Biochemist: The target is a cupin type-1 domain-containing protein from unclassified Nitrososphaerota, possibly just one domain of it: MAGRGASQRARPEYFTGRVRLVEAARAGRGEATRVFDVRFYAGARTKLHSHTGPQVLVATAGSGSLVTYRRAGSRIVRVSRTRLSPGTAAYIPAGQLHTHGSTSAARMFSHIAVNLPARAGRESEAAWYDSDLSTYATRI

The starting binder is a nanobody, numbered sequentially along its chain: EVQLVESGGGLVQAGGSLRLSCVASGITVRTASLAWYRQPPGNERDWVATIVYAFTVYADSVKGRFTVSRDNAKNTLYLQMNSLEPEDTATYYCWDIHRQIWGQGTLVTVSS

Folding the sequences together gives this model.
């Protein structure tokens, strides 16, 4: 279960497999910055999404990847792929389409996610993209 | 122009302490996403610690011995290193995560 009152939870429809998400810190009620400890089991990944605020990922164990995309008309085009090994930190700008997660069917991948505030200090929110776009996460 | 300048390296005996500084210009340390890395002689750079806002994450090999802090008035990031071991010998680098900019590095040598 995600942190108190914030209600960010690992929902099965947003991931390609088993993921545990635990809120690691929150500075206080109403604080917009959120920090999560995220564990991806056996090749699990997020589906395609973006956040309204920036996000920093800090890989802590295992092997993972961050894949970014852009929209080109009615298509989604891959832009970059970054390996996430322990110690790798990645900055994801607000609005950046991406997927991330495990690259190993044999090992867990874990990272810290820091969800920075959106514009006007609002709490960052995820937007998940419908249709076949969600299947890109499974092809890494 | 964004610059990160490390200092404070030197020779220290095992068990000793040392504080490294990373002075920033062109960015504000208070809100920047920053990391410390180290490169042992003849090896690749290894992650040491990352700070994003008030949250710090450490490599297992340094947990409990190393501490990251900021001095916002001096626009400086610190790495306090205690209980140093010969395996901590490396050139230490400050890294801006968003802008992908490295400092020049500062050498720490830990003798037994």
């Amino acid at each position: 279960m995600a942190g108190r009152g914030a209600s960010q939870r690992a929902r099965p429809e947003y991931f390609t497999g088993r993921v545990r998400l635990v809120e690691a810190a929150r500075a206080g009620r109403g604080e917009a910055t959120r920090v999560f400890d995220v564990r991806f089991y056996a090749g699990a990944r997020t589906k395609l999404h973006s956040h309204t605020g920036p996000q920093v990922l800090v890989a802590t164990a295992g092997s993972g990847s961050l894949v970014t995309y852009r929209r080109a008309g009615s298509r989604i085009v891959r832009v970059s792929r970054t390996r996430l090994s322990p110690g790798t930190a990645a900055y994801i700008p607000a609005g950046q389409l991406h997927t991330h997660g495990s690259t190993s069917a044999a090992r867990m991948f874990s990272h810290i996610a820091v969800n920075l505030p959106a514009r006007a200090g609002r709490e960052s929110e995820a937007a998940w993209y419908d249709s076949d776009l969600s299947t890109y996460a499974t092809r890494i | 122009e964004v610059q990160l300048v490390e200092s404070g390296g030197g020779l220290v005996q095992a068990g000793g302490s040392l504080r490294l500084s990373c002075v920033a210009s062109g960015i504000t340390v208070r809100t920047a996403s920053l990391a410390w890395y180290r490169q042992p002689p003849g090896n690749e750079r290894d992650w040491v610690a990352t700070i994003v806002y008030a949250f710090t994450v450490y490599a297992d090999s340094v947990k409990g011995r190393f501490t990251v802090s900021r001095d916002n008035a001096k626009n400086t990031l610190y790495l306090q290193m205690n209980s140093l071991e010969p395996e901590d010998t490396a050139t230490y680098y400050c890294w801006d995560i968003h802008r992908q900019i490295w400092g020049q590095g500062t050498l720490v040598t830990v003798s037994s």

What is the site like?

Structural biologist: The target's strands contribute V35, V56, V58, T60, G87 through Y91, I112 and V114. Its loops add A24 through A27, E31, T33, P86 and L116. All the structures and effects here are computed, and none has been confirmed by experiment. The starting nanobody has no reliable pose, so its contacts are unknown.

Biochemist: Taking it as the baseline, what does V52→L do in the binder's CDR2?

Structural biologist: Predicted affinity is lower, and the pose remains uncertain. Leucine is longer and branches farther from the backbone, so it may fit less well, but there are no dependable contacts to check.

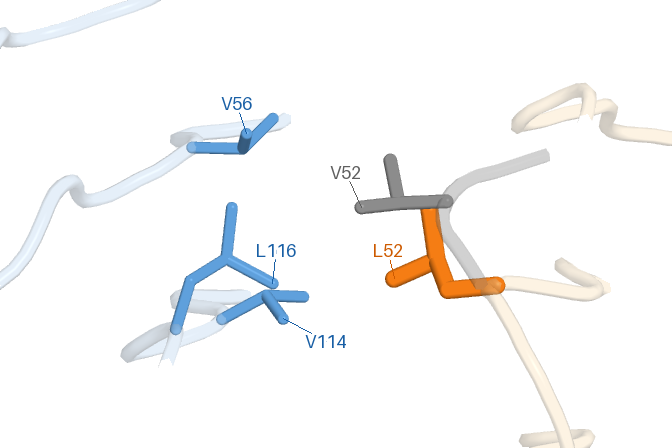
V52→L near target V56, V114 and L116, with the old side chain gray, the new one orange and target residues blue. Only one of the repeated predictions is pictured each time, with dashes for its possible hydrogen bonds; the text follows the consensus of the predictions, so the two can differ.

Biochemist: And T50→I, also in CDR2?

Structural biologist: That is predicted to be deleterious. Isoleucine removes a hydroxyl and adds bulk, but without a settled pose I cannot say which matters.

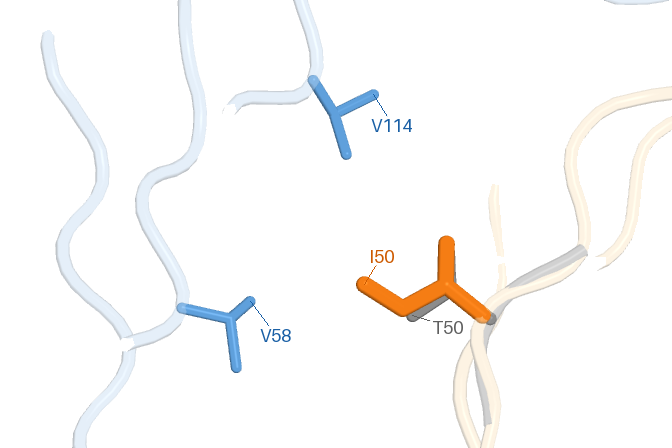
T50→I near target V58 and V114, with the designs superimposed.

Biochemist: What about S33→G, which strips a side chain from CDR1?

Structural biologist: It is predicted to be neutral. The nanobody still has no clear placement, and the serine seems to contribute little.

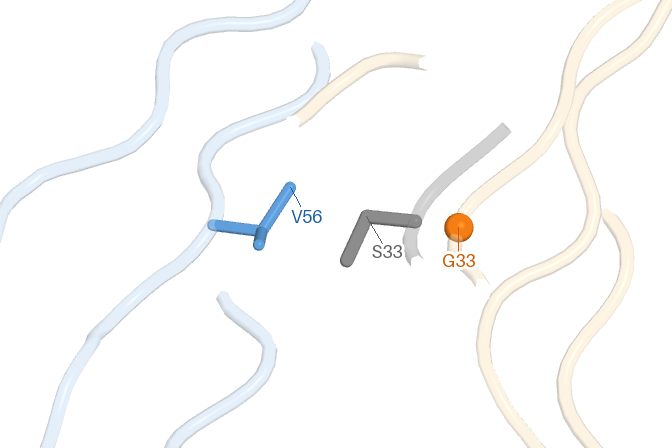
S33→G near target V56.

Biochemist: Suppose position 50 shrinks, with T50→A?

Structural biologist: A predicted loss, again without a trustworthy pose. Both a larger and a smaller residue fall short, which may indicate a preference for threonine's size.

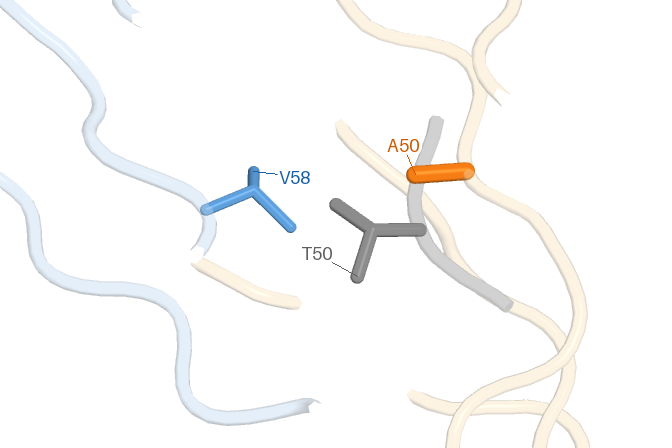
T50→A near target V58.

Biochemist: F55→Y adds a hydroxyl to a CDR2 ring with no known partners. What happens?

Structural biologist: Predicted affinity is higher, and a defined pose emerges, with Y55 against target A24 and I112. An aromatic ring suits those nonpolar neighbors, although no hydrogen bond appears to explain the hydroxyl's benefit. This design becomes the baseline.

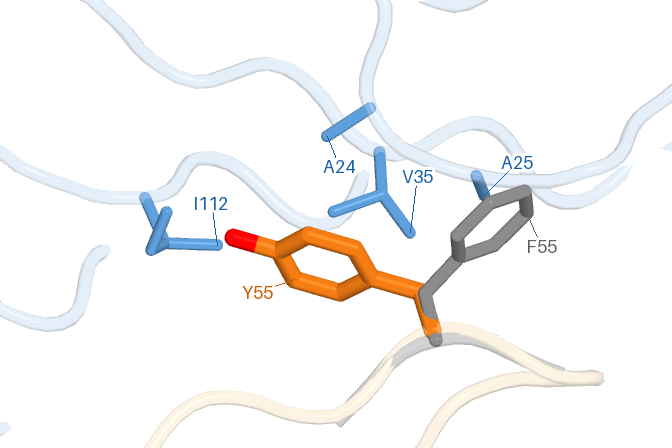
F55→Y near target A24, A25, V35 and I112, with the designs superimposed.

Biochemist: Then Y53→F, in CDR2. What does that tyrosine touch?

Structural biologist: It hydrogen-bonds to target E31 and rests against E31 and T33. The mutation is predicted to be deleterious, and the pose becomes uncertain. Phenylalanine lacks the hydroxyl, so this polar patch may favor a side chain that can donate a hydrogen bond.

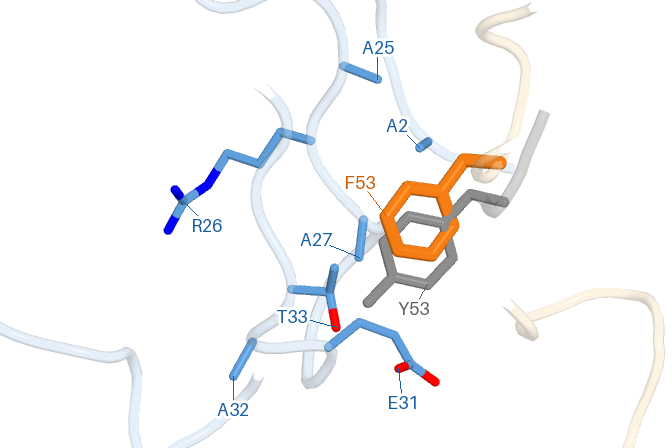
Y53→F near target A25, R26, A27, E31 and T33.

Biochemist: What does Y55→A do, removing the ring that meets target A24 and I112?

Structural biologist: Predicted affinity is about the same. The nanobody shifts, and A55 touches target V35. Binder T50, Y53 and I97 pick up target V58, L116 and A89, respectively, while binder V52, W95 and I97 lose V35, A89 and V56. The rearrangement may compensate for the missing ring. The baseline keeps Y55.

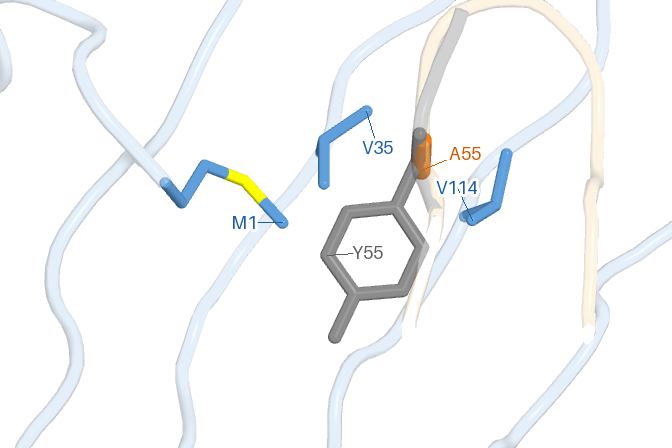
Y55→A near target M1, V35 and V114, with the designs superimposed.

Biochemist: How about S33→K, Y53→W and Y55→L together?

Structural biologist: Binder S33 only grazes target V114 and L116, Y53 bonds to E31, and Y55 lies on A24 and I112. The combination gives a large predicted loss and no reliable pose. Crowding from lysine or tryptophan is possible, but the mutations cannot be separated.

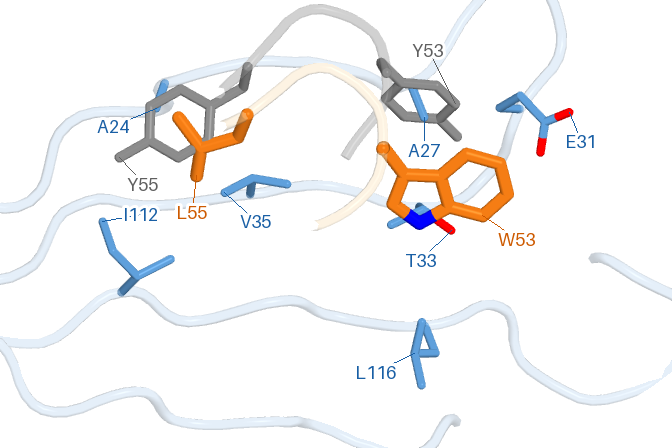
Y53→W and Y55→L near target A24, E31, T33, V35 and I112.

Biochemist: Binder V52 sits against target V35 and V114. What about V52→Y?

Structural biologist: It is predicted to be strongly deleterious, and the placement is no longer clear. Together with the leucine result, that suggests a snug space suited to a compact side chain.

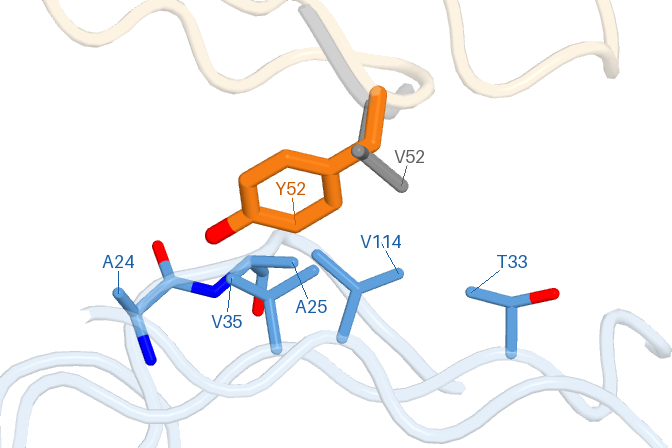
V52→Y near target T33, V35 and V114, with the designs superimposed.

Biochemist: A54, in CDR2, makes no consistent target contact. What does A54→W do?

Structural biologist: It brings a predicted gain. W54 lies across target A25, R26, A27 and V35, so the broad indole probably covers surface that alanine cannot reach. The pose also moves: binder T50 and V57 gain target V58, and V52 trades V35 for V56. Binder Y55 leaves A24, and W95 leaves A89. W54 joins Y55 in the baseline.

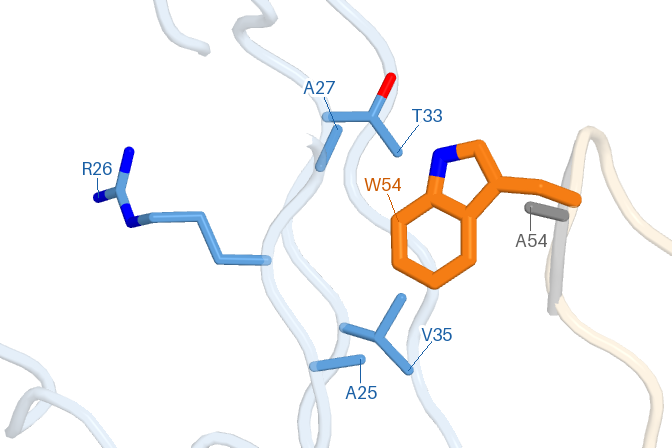
A54→W near target A25, R26, A27, T33 and V35, with the designs superimposed.

Biochemist: Now V52→T, Y53→E and Y55→W in one design. Where do the old residues sit?

Structural biologist: Binder V52 contacts target V56 and V114, Y53 contacts L116, and Y55 contacts A25, V35 and I112. Predicted affinity is much lower, with no settled pose. Threonine brings a hydroxyl among valines, glutamate could repel target E31, and tryptophan adds bulk. Any of these might contribute.

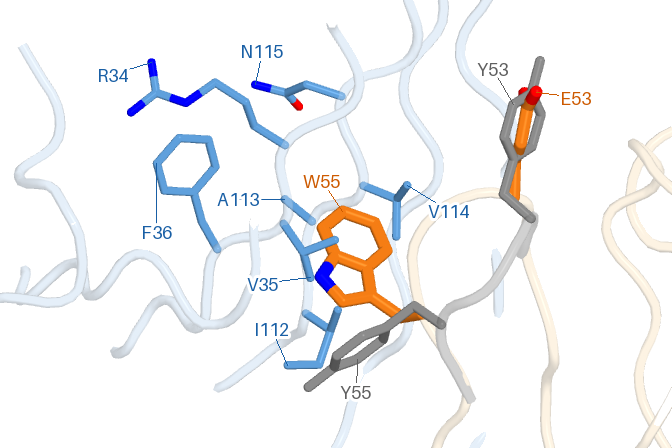
Y55→W and Y53→E near target V35, F36, I112 and V114, with the designs superimposed.

Biochemist: What about S33→N, Y53→K and Y55→F?

Structural biologist: Binder S33 brushes target V56, and the tyrosines sit as just described. Together these are predicted to be neutral. N33 lightly touches target V56 and Y91, while F55 keeps the tyrosine's partners. K53 stays on L116 and forms a salt bridge with target E31, which binder W54 also reaches. An exposed salt bridge may barely repay the cost of shedding water, or the mutations may offset one another. The baseline stays.

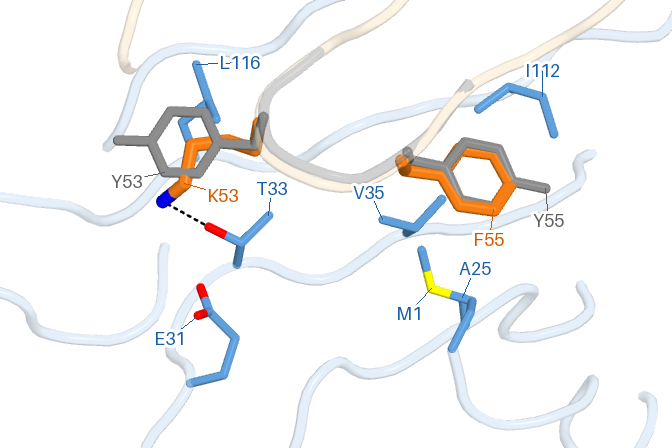
Y55→F and Y53→K near target A25, E31, V35, I112 and L116.

Biochemist: And V52→Q with V57→Y in CDR2, plus H98→Y in CDR3?

Structural biologist: Binder V52 rests on target V56 and V114, V57 on V58 and I112, and H98 on Y91. The predicted loss is large, and the pose is unresolved. Larger, more polar replacements for the valines may fit the hydrophobic strands poorly, though no single mutation can be blamed.

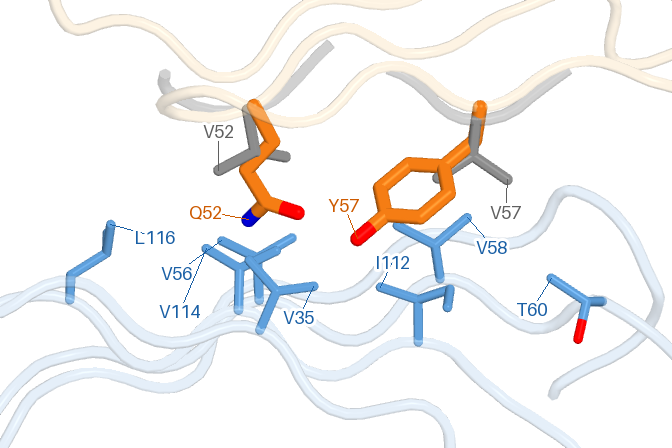
V57→Y and V52→Q near target V56, V58, I112 and V114, with the designs superimposed.

Biochemist: What does Y53→H do on its own, given that the tyrosine leans on target L116?

Structural biologist: It is predicted to be strongly beneficial. H53 keeps L116, settles against target T33 and hydrogen-bonds to it, while binder W54 gains target E31. The smaller ring probably puts a polar atom at the right distance from T33 while still packing, a pairing phenylalanine could not offer. H53 enters the baseline.

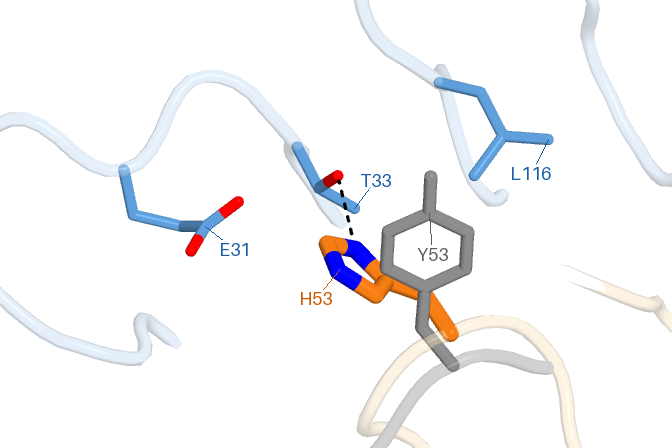
Y53→H near target E31, T33 and L116.

Biochemist: And Y55→W alone, where tyrosine meets target A25, V35 and I112?

Structural biologist: Predicted affinity falls sharply. W55 touches target A24 and V35 but misses A25 and I112, and binder V57 loses target V58. The larger ring seems to sit differently and disturb nearby packing.

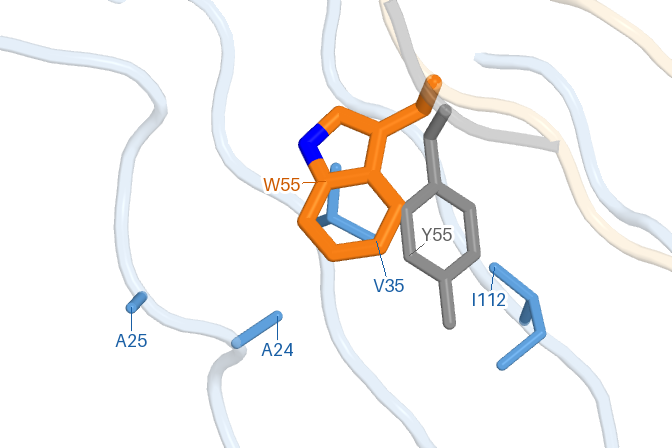
Y55→W near target A24, A25, V35 and I112.

Biochemist: What about T50→V and V57→I in CDR2, with I97→V in CDR3?

Structural biologist: Binder T50 touches target V58, V57 touches V58 and I112, and I97 touches A89. The set is a predicted gain. V50 now reaches A89 as well as V58, I57 and V97 keep the old partners, and the binder's framework W47 gains target P86. Valine retains threonine's size and branching, unlike isoleucine or alanine in bulk, while offering a methyl in place of the hydroxyl. That plausibly suits this nonpolar surface, but the credit belongs to the set, and all three enter the baseline.

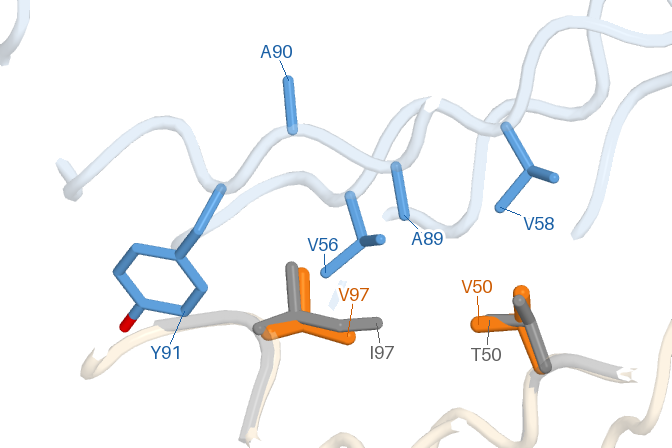
I97→V and T50→V near target V56, V58, A89, A90 and Y91.

Biochemist: With Y55 still against target A25, V35 and I112, what does Y55→N do?

Structural biologist: It gives a large predicted loss, and the pose becomes unreliable. A short polar amide probably suits that hydrophobic patch poorly. Size alone is an unlikely explanation, since nonpolar alanine is tolerated in an earlier baseline that shifts around it.

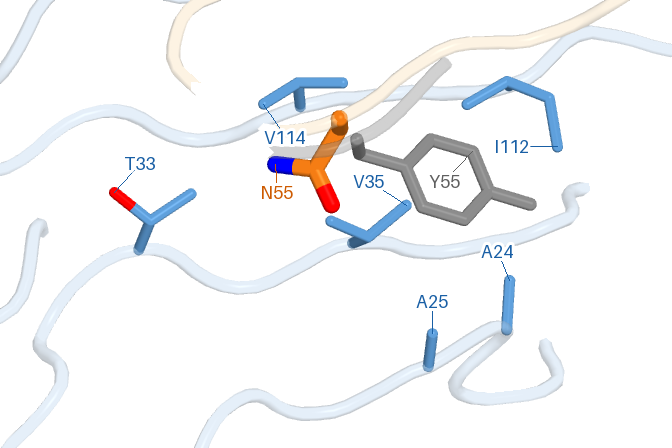
Y55→N near target A24, A25, V35 and I112, with the designs superimposed.

Biochemist: Which design comes out best overall?

Structural biologist: The one carrying T50→V, Y53→H, A54→W, F55→Y, V57→I and I97→V. Its predicted affinity is far higher than the starting nanobody's, and its interface is modelled with confidence: EVQLVESGGGLVQAGGSLRLSCVASGITVRTASLAWYRQPPGNERDWVAVIVHWYTIYADSVKGRFTVSRDNAKNTLYLQMNSLEPEDTATYYCWDVHRQIWGQGTLVTVSS

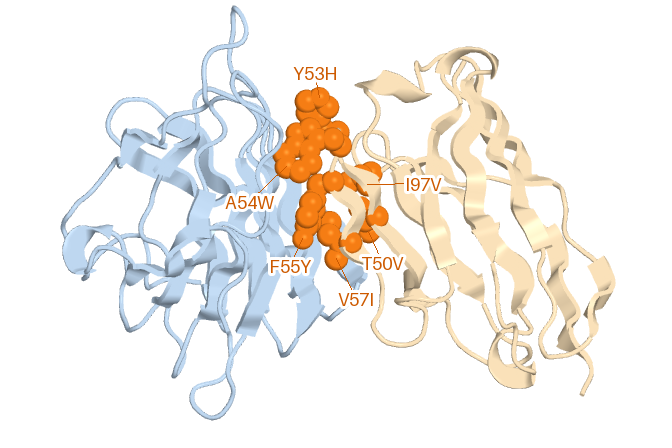
The final complex, with the target pale blue, the binder pale orange and side chains that differ from the start as orange spheres.

Biochemist: So what does this target want from a binder?

Structural biologist: The predictions favor an interface carried mainly by CDR2, with aliphatic side chains against the target's strands. Binder V50 covers target V58 and A89, V52 covers V56, V114 and L116, and I57 covers V58 and I112. Toward the target's loops, they favor rings: histidine at 53 to hydrogen-bond with T33, tryptophan at 54 to span A25, A27, E31, T33 and V35, and tyrosine at 55 against A25, V35 and I112.

Around that core, binder V97 and H98 in CDR3 meet target A89 and Y91. In the framework, W47 lies on target V58, P86 and G87, and Y37 hydrogen-bonds to the backbone of G87.

The predictions argue against enlarging binder V52, moving position 50 away from threonine's size, placing phenylalanine at 53, and using tryptophan or asparagine at 55. Added bulk is favored at 54, where there appears to be open surface to cover, while its neighbors seem to need a closer match in size and polarity.